Researcher: The target is 50S ribosomal protein L7ae from unclassified Eubacteriales: MLENKIYSMLSLCQRAGKLCSGSFTCEKAIKNGKCKVLIIAEDVTGNTKPDFENMCKYYKVPMYTFSSKEKLGKYIGKSERAVVGIMDNNFATKIEGMLKQV

The starting binder is a nanobody: QVQLVESGGGLVQAGGSLRLACIASGRTFSIGLMAWFRQAPGKEREFVAAIGWNTELSYYGESVKGRFTISRDNAKNTVYLQMNRLKPEDTAVYFCAAREKQRSVTSGGSLEYFWGQGTQVTVSS

Here is the predicted structure of the unmutated complex.
Amino acid sequence: MLENKIYSMLSLCQRAGKLCSGSFTCEKAIKNGKCKVLIIAEDVTGNTKPDFENMCKYYKVPMYTFSSKEKLGKYIGKSERAVVGIMDNNFATKIEGMLKQV
Amino acid sequence: QVQLVESGGGLVQAGGSLRLACIASGRTFSIGLMAWFRQAPGKEREFVAAIGWNTELSYYGESVKGRFTISRDNAKNTVYLQMNRLKPEDTAVYFCAAREKQRSVTSGGSLEYFWGQGTQVTVSS
């Protein structure tokens, strides 16, 4: 299943120390150039999604939607997470390729 | 373009069940995910459930988890929402939504949903 491959890559990225999570941390990573790909959960509502869309457009960070807040947190060993950021080009390339298929 | 038409809404007593359906037409080959949202008067639209069009991925809003089940029939271009143990707070207009397989926002892609017209669900008691 494609989604299971994405979750496995996110788990591995987190264990390698190459993933950031949470709105504040991801915003900081986007603005300082460390975030290579941003992922937002499908069940996020309110202004979070448009705020990150505008930020990612401005700083030229690819942005995708995937999963739920609960599952994003679960697969990286944390509580609910609205957003996660990939901070490594190799992980980013692989994960982005899969995200384009969902 | 994708056109979405909902059906199955109505009036039901608390504890009851309803099954919503949403039929997609048009350029359905480009669909990546189908979802249900709902909106009560004076409130923002709330995520209910989503299902991958070509995957087994499904996920639910916390307020409906364990009570609602999303499913699909690709041959009929239809997504369903089975709503069990309905509560008065489930009263809302339920919208079917679809998004295309993704391209990045920085590549000119959009994360926006296409929306159906909505179907009213009213839970009395």
């Amino acid at each position: 299943m494609l989604e299971n491959k994405i979750y496995s890559m996110l788990s591995l990225c987190q264990r390698a120390g190459k993933l950031c999570s949470g709105s504040f941390t991801c915003e900081k990573a986007i603005k300082n150039g460390k975030c290579k790909v941003l992922i937002i959960a499908e069940d996020v509502t309110g202004n979070t999604k448009p705020d990150f869309e505008n930020m990612c457009k401005y700083y030229k960070v690819p942005m995708y939607t995937f999963s739920s807040k609960e599952k994003l947190g679960k697969y990286i060993g944390k509580s609910e997470r609205a957003v996660v950021g990939i901070m490594d080009n190799n992980f980013a390339t692989k994960i982005e390729g899969m995200l384009k298929q969902v | 373009q994708v056109q979405l038409v909902e059906s199955g809404g109505g009036l039901v007593q608390a504890g009851g069940s309803l099954r919503l359906a949403c039929i997609a037409s048009g350029r359905t080959f480009s669909i990546g995910l189908m979802a249900w949202f709902r909106q009560a008067p004076g409130k923002e639209r709330e995520f209910v459930a989503a299902i991958g069009w070509n995957t087994e991925l499904s996920y639910y809003g916390e307020s409906v988890k364990g009570r609602f089940t999303i499913s699909r029939d690709n041959a009929k271009n239809t997504v369903y929402l089975q709503m069990n143990r309905l509560k008065p707070e489930d009263t809302a207009v339920y919208f079917c939504a679809a998004r295309e397989k993704q391209r990045s926002v920085t590549s000119g892609g959009s994360l926006e949903y296409f929306w159906g017209q909505g179907t009213q669900v009213t839970v009395s008691s």

How does it sit on the target?

Modeller: Numbering each chain sequentially, with no antibody scheme, CDR3 lies across the target's Met63 to Thr65 strand and the helix bearing Lys49 and Glu53. CDR2 meets target Glu3, Ser67 and Lys71, while binder Arg99 and Lys65 form salt bridges with target Glu42 and Glu70, respectively. All the complexes are modelled, so every binding outcome is a prediction rather than a measurement.

Researcher: Binder Gln102 rests against target Tyr64 and Thr65 and hydrogen-bonds to the backbones of Thr65, Leu99 and Val102. What does Gln102→Met do?

Modeller: It comes out level with the starting design in the prediction. Methionine touches target Tyr64, Thr65 and Val102 without the hydrogen bonds, so nonpolar contact may offset their loss. The template, meaning the best design so far, stays unchanged.

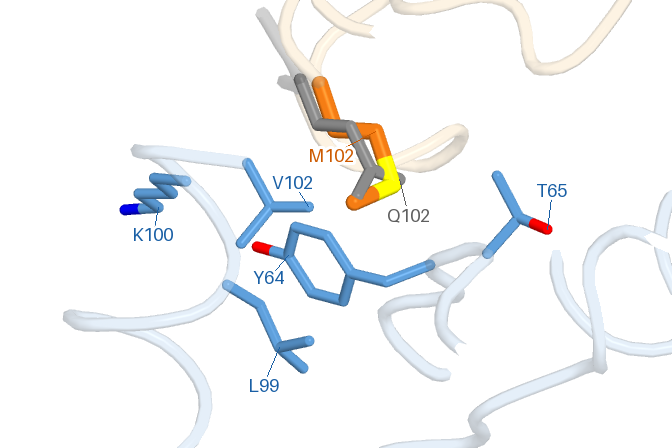
Gln102→Met near target Tyr64, Thr65 and Val102, with the old side chain gray, the new one orange and target residues blue. The close-ups each come from a single predicted structure, whose polar contacts are dashed; only those that persist from model to model count as bonds in the text.

Researcher: Binder Arg99 pairs with target Glu42, and binder Leu111 lies against target Lys49, Glu53, Met63 and Tyr64. What about Arg99→Tyr with Leu111→Tyr?

Modeller: That mutant falls far behind in the prediction. It has no reliable modelled placement, so its contacts are unknown. Losing the salt bridge or crowding position 111 could be responsible, but the effects cannot be separated.

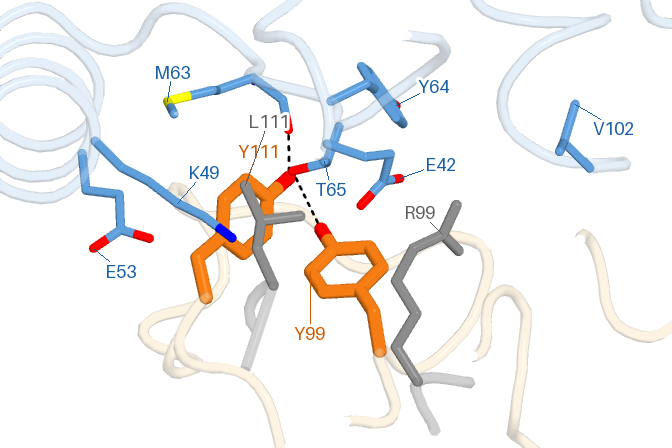
Arg99→Tyr and Leu111→Tyr with target Glu42, Lys49, Met63 and Thr65.

Researcher: In CDR2, Glu56 touches target Met1, and its backbone hydrogen-bonds to target Glu3. How does Glu56→Asn fare?

Modeller: The prediction is about even. Asparagine makes no consistent contact with the target, which suggests those interactions contribute little.

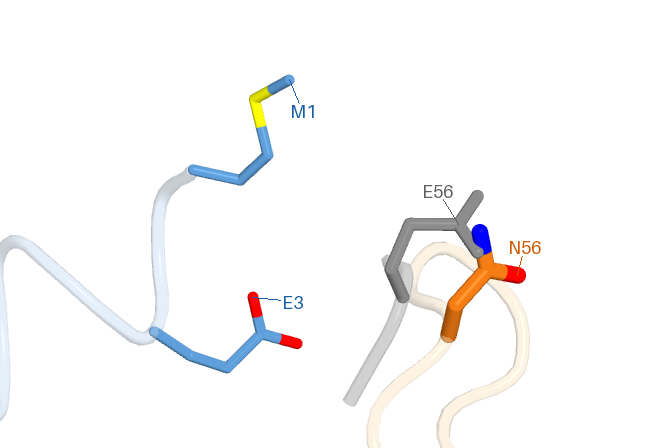
Glu56→Asn beside target Met1 and Glu3.

Researcher: And Val105→Ile, where the binder's valine meets target Lys57 and Met63?

Modeller: It ties with the template in the prediction. Isoleucine keeps both contacts and also reaches target Glu53 and Cys56. There seems to be room for an extra methyl group, but little reward.

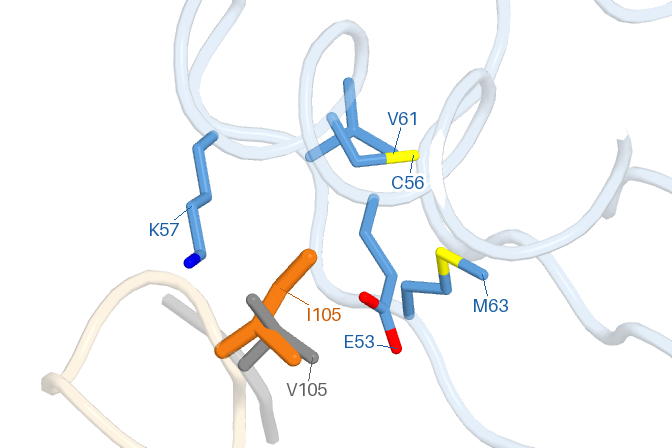
Val105→Ile among target Glu53, Cys56, Lys57 and Met63.

Researcher: What if binder Gln102, with its hydrogen bonds to the target backbone, is shortened through Gln102→Asn?

Modeller: This mutant comes out ahead in the prediction and becomes the template. Asparagine keeps the bonds to target Thr65, Leu99 and Val102 and adds one from its side chain to the Val102 backbone. Binder Leu111 also gains contact with target Thr65. The shorter amide probably allows a closer fit.

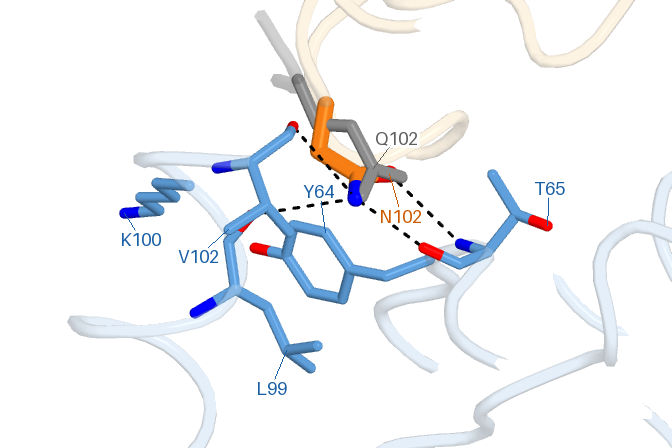
Gln102→Asn with target Tyr64, Thr65, Leu99 and Val102.

Researcher: Leu33 in CDR1 leans on target Glu42. What happens with Leu33→Tyr?

Modeller: The prediction puts it behind, so leucine stays. Tyrosine only grazes target Glu42 and Val102, and its larger, rigid ring may fit this space poorly.

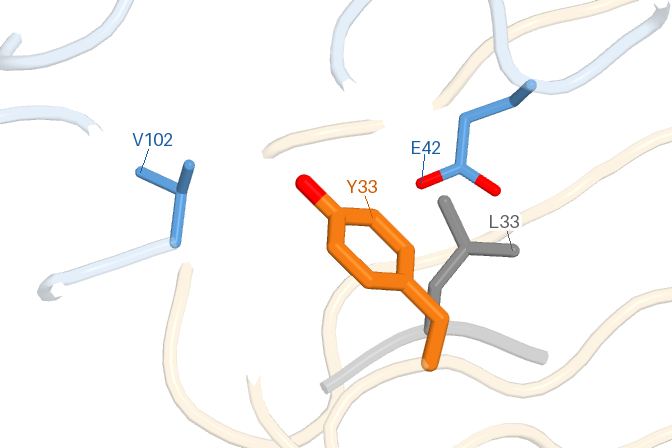
Leu33→Tyr near target Glu42 and Val102.

Researcher: Binder Glu112 sits near another negative charge, target Glu53. What comes of Glu112→Tyr?

Modeller: It comes out level in the prediction and is not carried forward. Tyrosine hydrogen-bonds to target Glu53, which binder Val105 now touches too. Exchanging repulsion for a hydrogen bond looks favorable, so the contacts do not explain the tie.

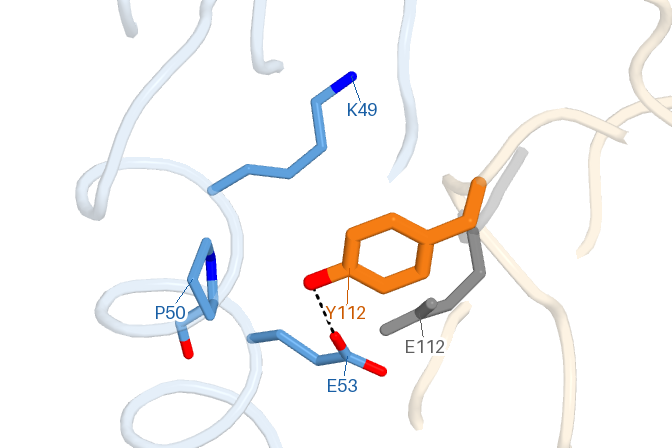
Glu112→Tyr beside target Lys49, Pro50 and Glu53.

Researcher: Binder Glu56 has its backbone bond to target Glu3, while binder Leu111 touches target Lys49, Glu53 and Met63 through Thr65. How about Glu56→Tyr with Leu111→Asp?

Modeller: The pair lands far behind in the prediction, with no dependable binding arrangement. Burying a carboxylate near target Met63 and Glu53 is plausibly costly, although the replacement at binder position 56 could also contribute.

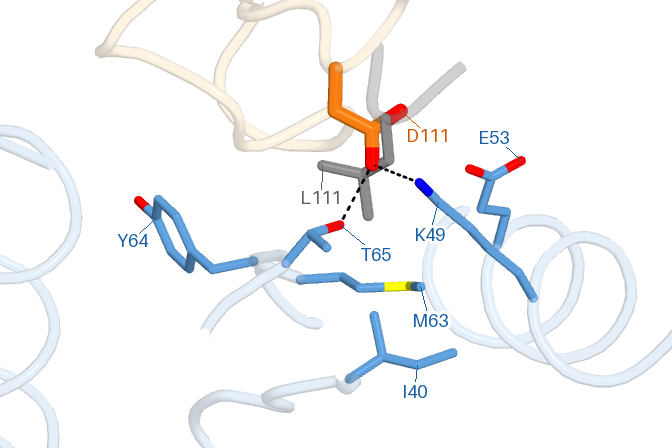
Leu111→Asp with target Lys49, Glu53, Met63 and Tyr64.

Researcher: Thr106 in CDR3 contacts target Lys60 and Val61. What does Thr106→Trp give?

Modeller: A draw in the prediction. Tryptophan also reaches target Lys57, and binder Val105 picks up target Glu53, but binder Ser104 loses a hydrogen bond to the target's Met63 backbone. The gains and the loss may cancel.

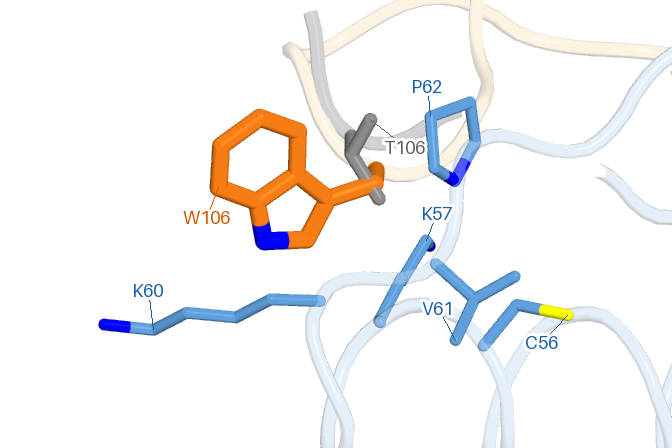
Thr106→Trp near target Lys57, Lys60 and Val61.

Researcher: Binder Glu112 is still near target Glu53, and binder Tyr113 now only brushes target Glu42 and Lys49. What about Glu112→Tyr with Tyr113→Phe?

Modeller: Together they come out ahead in the prediction, and both enter the template. Tyr112 touches target Lys49 and hydrogen-bonds to Glu53, while Phe113 settles against target Glu42. Smaller shifts follow elsewhere, including loss of the extra bond from binder Asn102. Since Tyr112 alone is level, removing the hydroxyl at 113 seems to matter, either by itself or in combination.

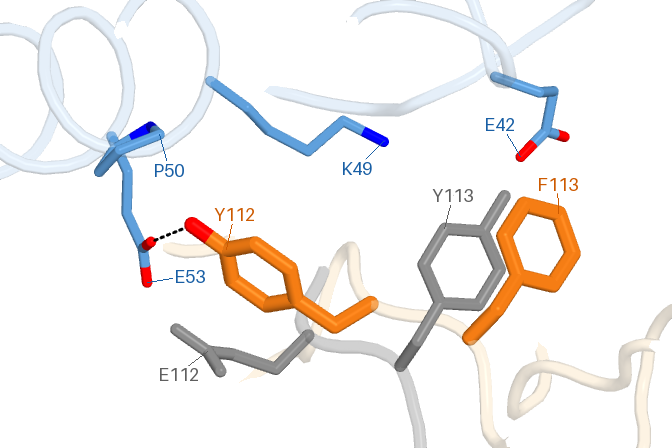
Glu112→Tyr and Tyr113→Phe with target Glu42, Lys49 and Glu53.

Researcher: Binder Ser104 lies against target Pro62 and Tyr64 and hydrogen-bonds to the Met63 backbone. How does Ser104→Gln compare?

Modeller: It drops far behind in the prediction. Glutamine keeps both neighbors but loses the bond, and binder Thr106 and Leu111 lose contact with target Lys60 and Thr65, respectively. The same bond disappears harmlessly with Thr106→Trp, so the longer side chain probably also disturbs how the loop sits.

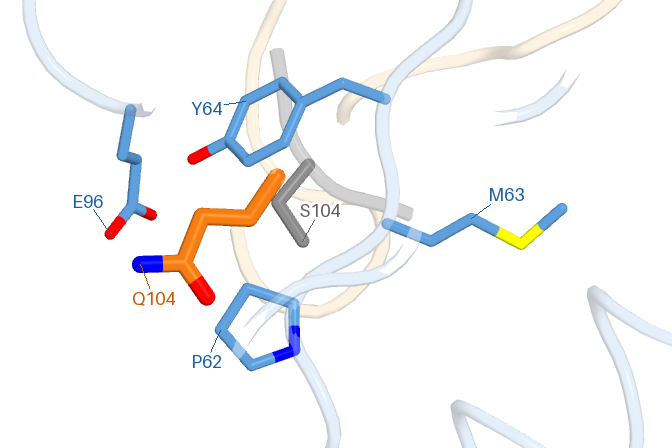
Ser104→Gln beside target Pro62, Met63 and Tyr64.

Researcher: Next door, binder Arg103 makes only glancing contact with target Met63 and Tyr64. And Arg103→Trp?

Modeller: In the prediction, it comes out far behind. Tryptophan touches the same residues just as lightly, so the contacts offer no explanation. Arginine might matter through its charge or its effect on loop shape.

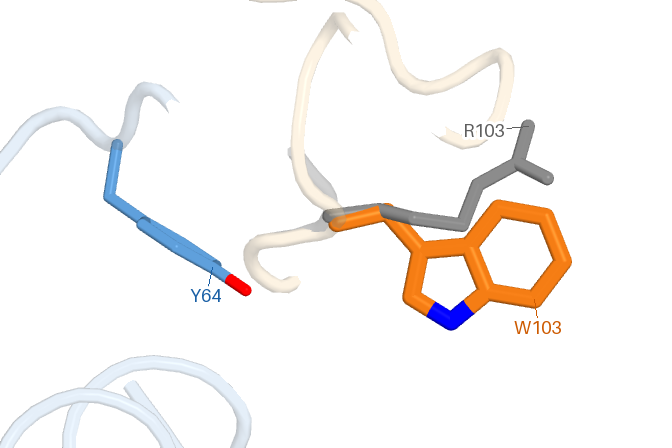
Arg103→Trp near target Tyr64.

Researcher: Binder Leu111 now rests on target Lys49, Met63, Tyr64 and Thr65. Where does Leu111→Ile land?

Modeller: Ahead in the prediction, making it the new template. Isoleucine keeps those contacts except Tyr64, and its backbone hydrogen-bonds to target Lys49. Binder Tyr112 also presses against target Glu53. Branching closer to the backbone may position the loop better while preserving its hydrophobic character.

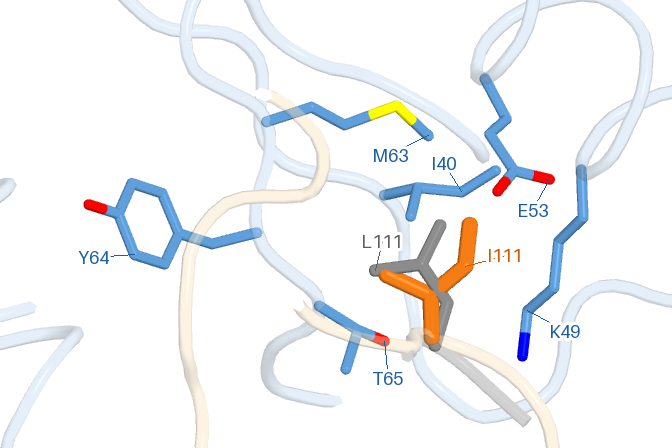
Leu111→Ile among target Lys49, Met63, Tyr64 and Thr65.

Researcher: In this template, binder Leu33 hardly reaches target Glu42. What does Leu33→Phe do?

Modeller: The mutant is far behind in the prediction. Phenylalanine makes fuller contact with target Glu42, but binder Ile111 loses its backbone bond to target Lys49. Taken with the tyrosine result, this suggests an aromatic ring here disrupts the surrounding fit.

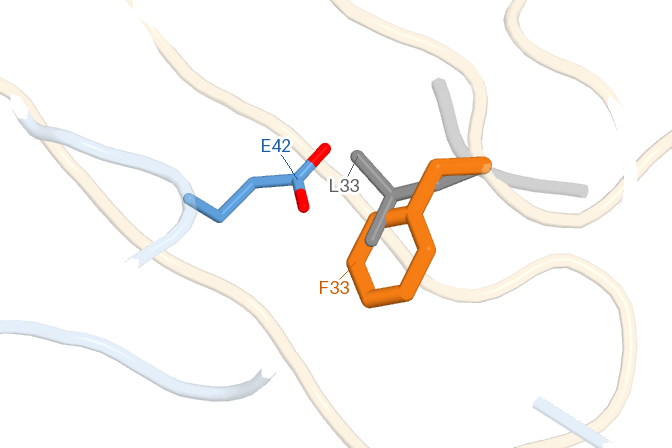
Leu33→Phe beside target Glu42.

Researcher: Tyr59 in CDR2 touches target Glu42 and Ser67 and hydrogen-bonds to the Ser67 backbone. What about Tyr59→Leu?

Modeller: The prediction places it ahead, and the template takes it on. Leucine gives up the bond but contacts target Glu42, Ser67, Ser68 and Lys71. Binder Thr55 gains contact with target Val102, and the backbone of binder Leu57 bonds to target Glu3. A smaller side chain may let CDR2 settle closer.

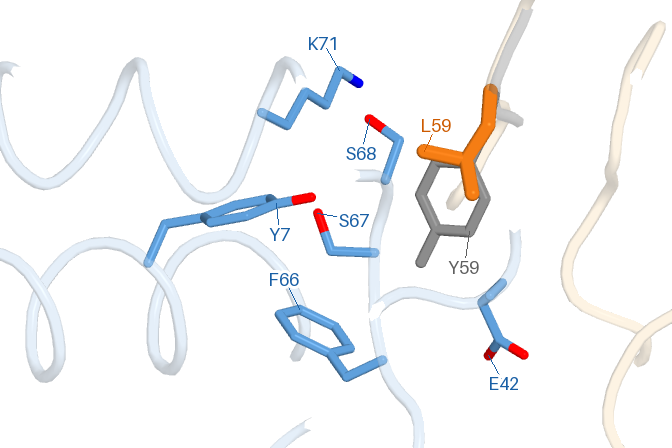
Tyr59→Leu with target Glu42, Ser67, Ser68 and Lys71.

Researcher: Binder Asn102 touches target Tyr64, and its amide bonds to the backbones of target Thr65 and Leu99. How does Asn102→Leu fare?

Modeller: It comes out far behind in the prediction. Leucine touches target Thr65 and Val102 and keeps the main-chain bond to Val102, but loses both amide bonds and the Tyr64 contact. Flexible methionine could match glutamine without such bonds, so leucine's branched shape probably adds to the cost.

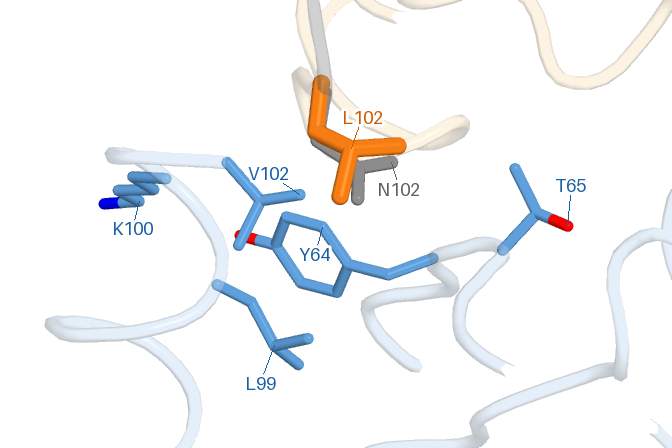
Asn102→Leu near target Tyr64, Thr65, Leu99 and Val102.

Researcher: Which design is best overall?

Modeller: The one carrying Tyr59→Leu, Gln102→Asn, Leu111→Ile, Glu112→Tyr and Tyr113→Phe. It comes out far ahead of the start in the prediction, with a confidently modelled interface: QVQLVESGGGLVQAGGSLRLACIASGRTFSIGLMAWFRQAPGKEREFVAAIGWNTELSLYGESVKGRFTISRDNAKNTVYLQMNRLKPEDTAVYFCAAREKNRSVTSGGSIYFFWGQGTQVTVSS

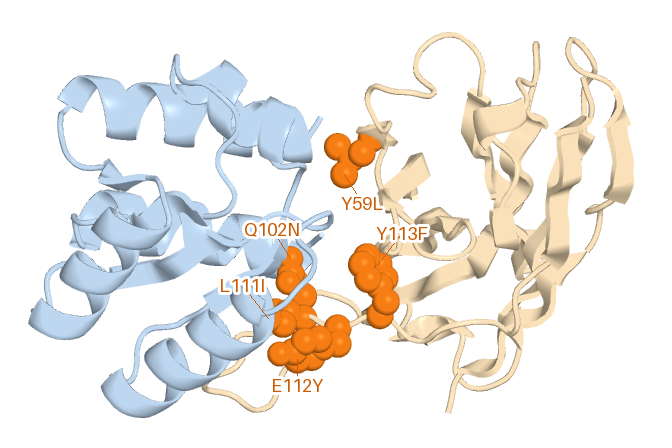
The final complex, with the target pale blue, the binder pale orange and side chains that differ from the start as orange spheres.

Researcher: What does this target want from a binder?

Modeller: The predictions favor a CDR3 fitted closely along the target's Met63 to Thr65 strand. On the binder, that means a short amide at 102 to bond with the target backbone, a small serine at 104, valine or isoleucine at 105, and isoleucine at 111 against target Lys49 and Met63. They also favor binder Tyr112 and Phe113 together, and leucine at 59. The salt bridges from binder Arg99 and Lys65 persist, though neither is tested alone.

The predictions argue against aromatic rings at binder position 33, leucine at 102, tryptophan at 103 and glutamine at 104. Tyrosine at 99 or 56 and tyrosine or aspartate at 111 are suspect, but only from paired replacements. Extra bulk at 105 or 106 adds contacts without predicted benefit, so this surface appears to reward well-fitted side chains more than larger ones.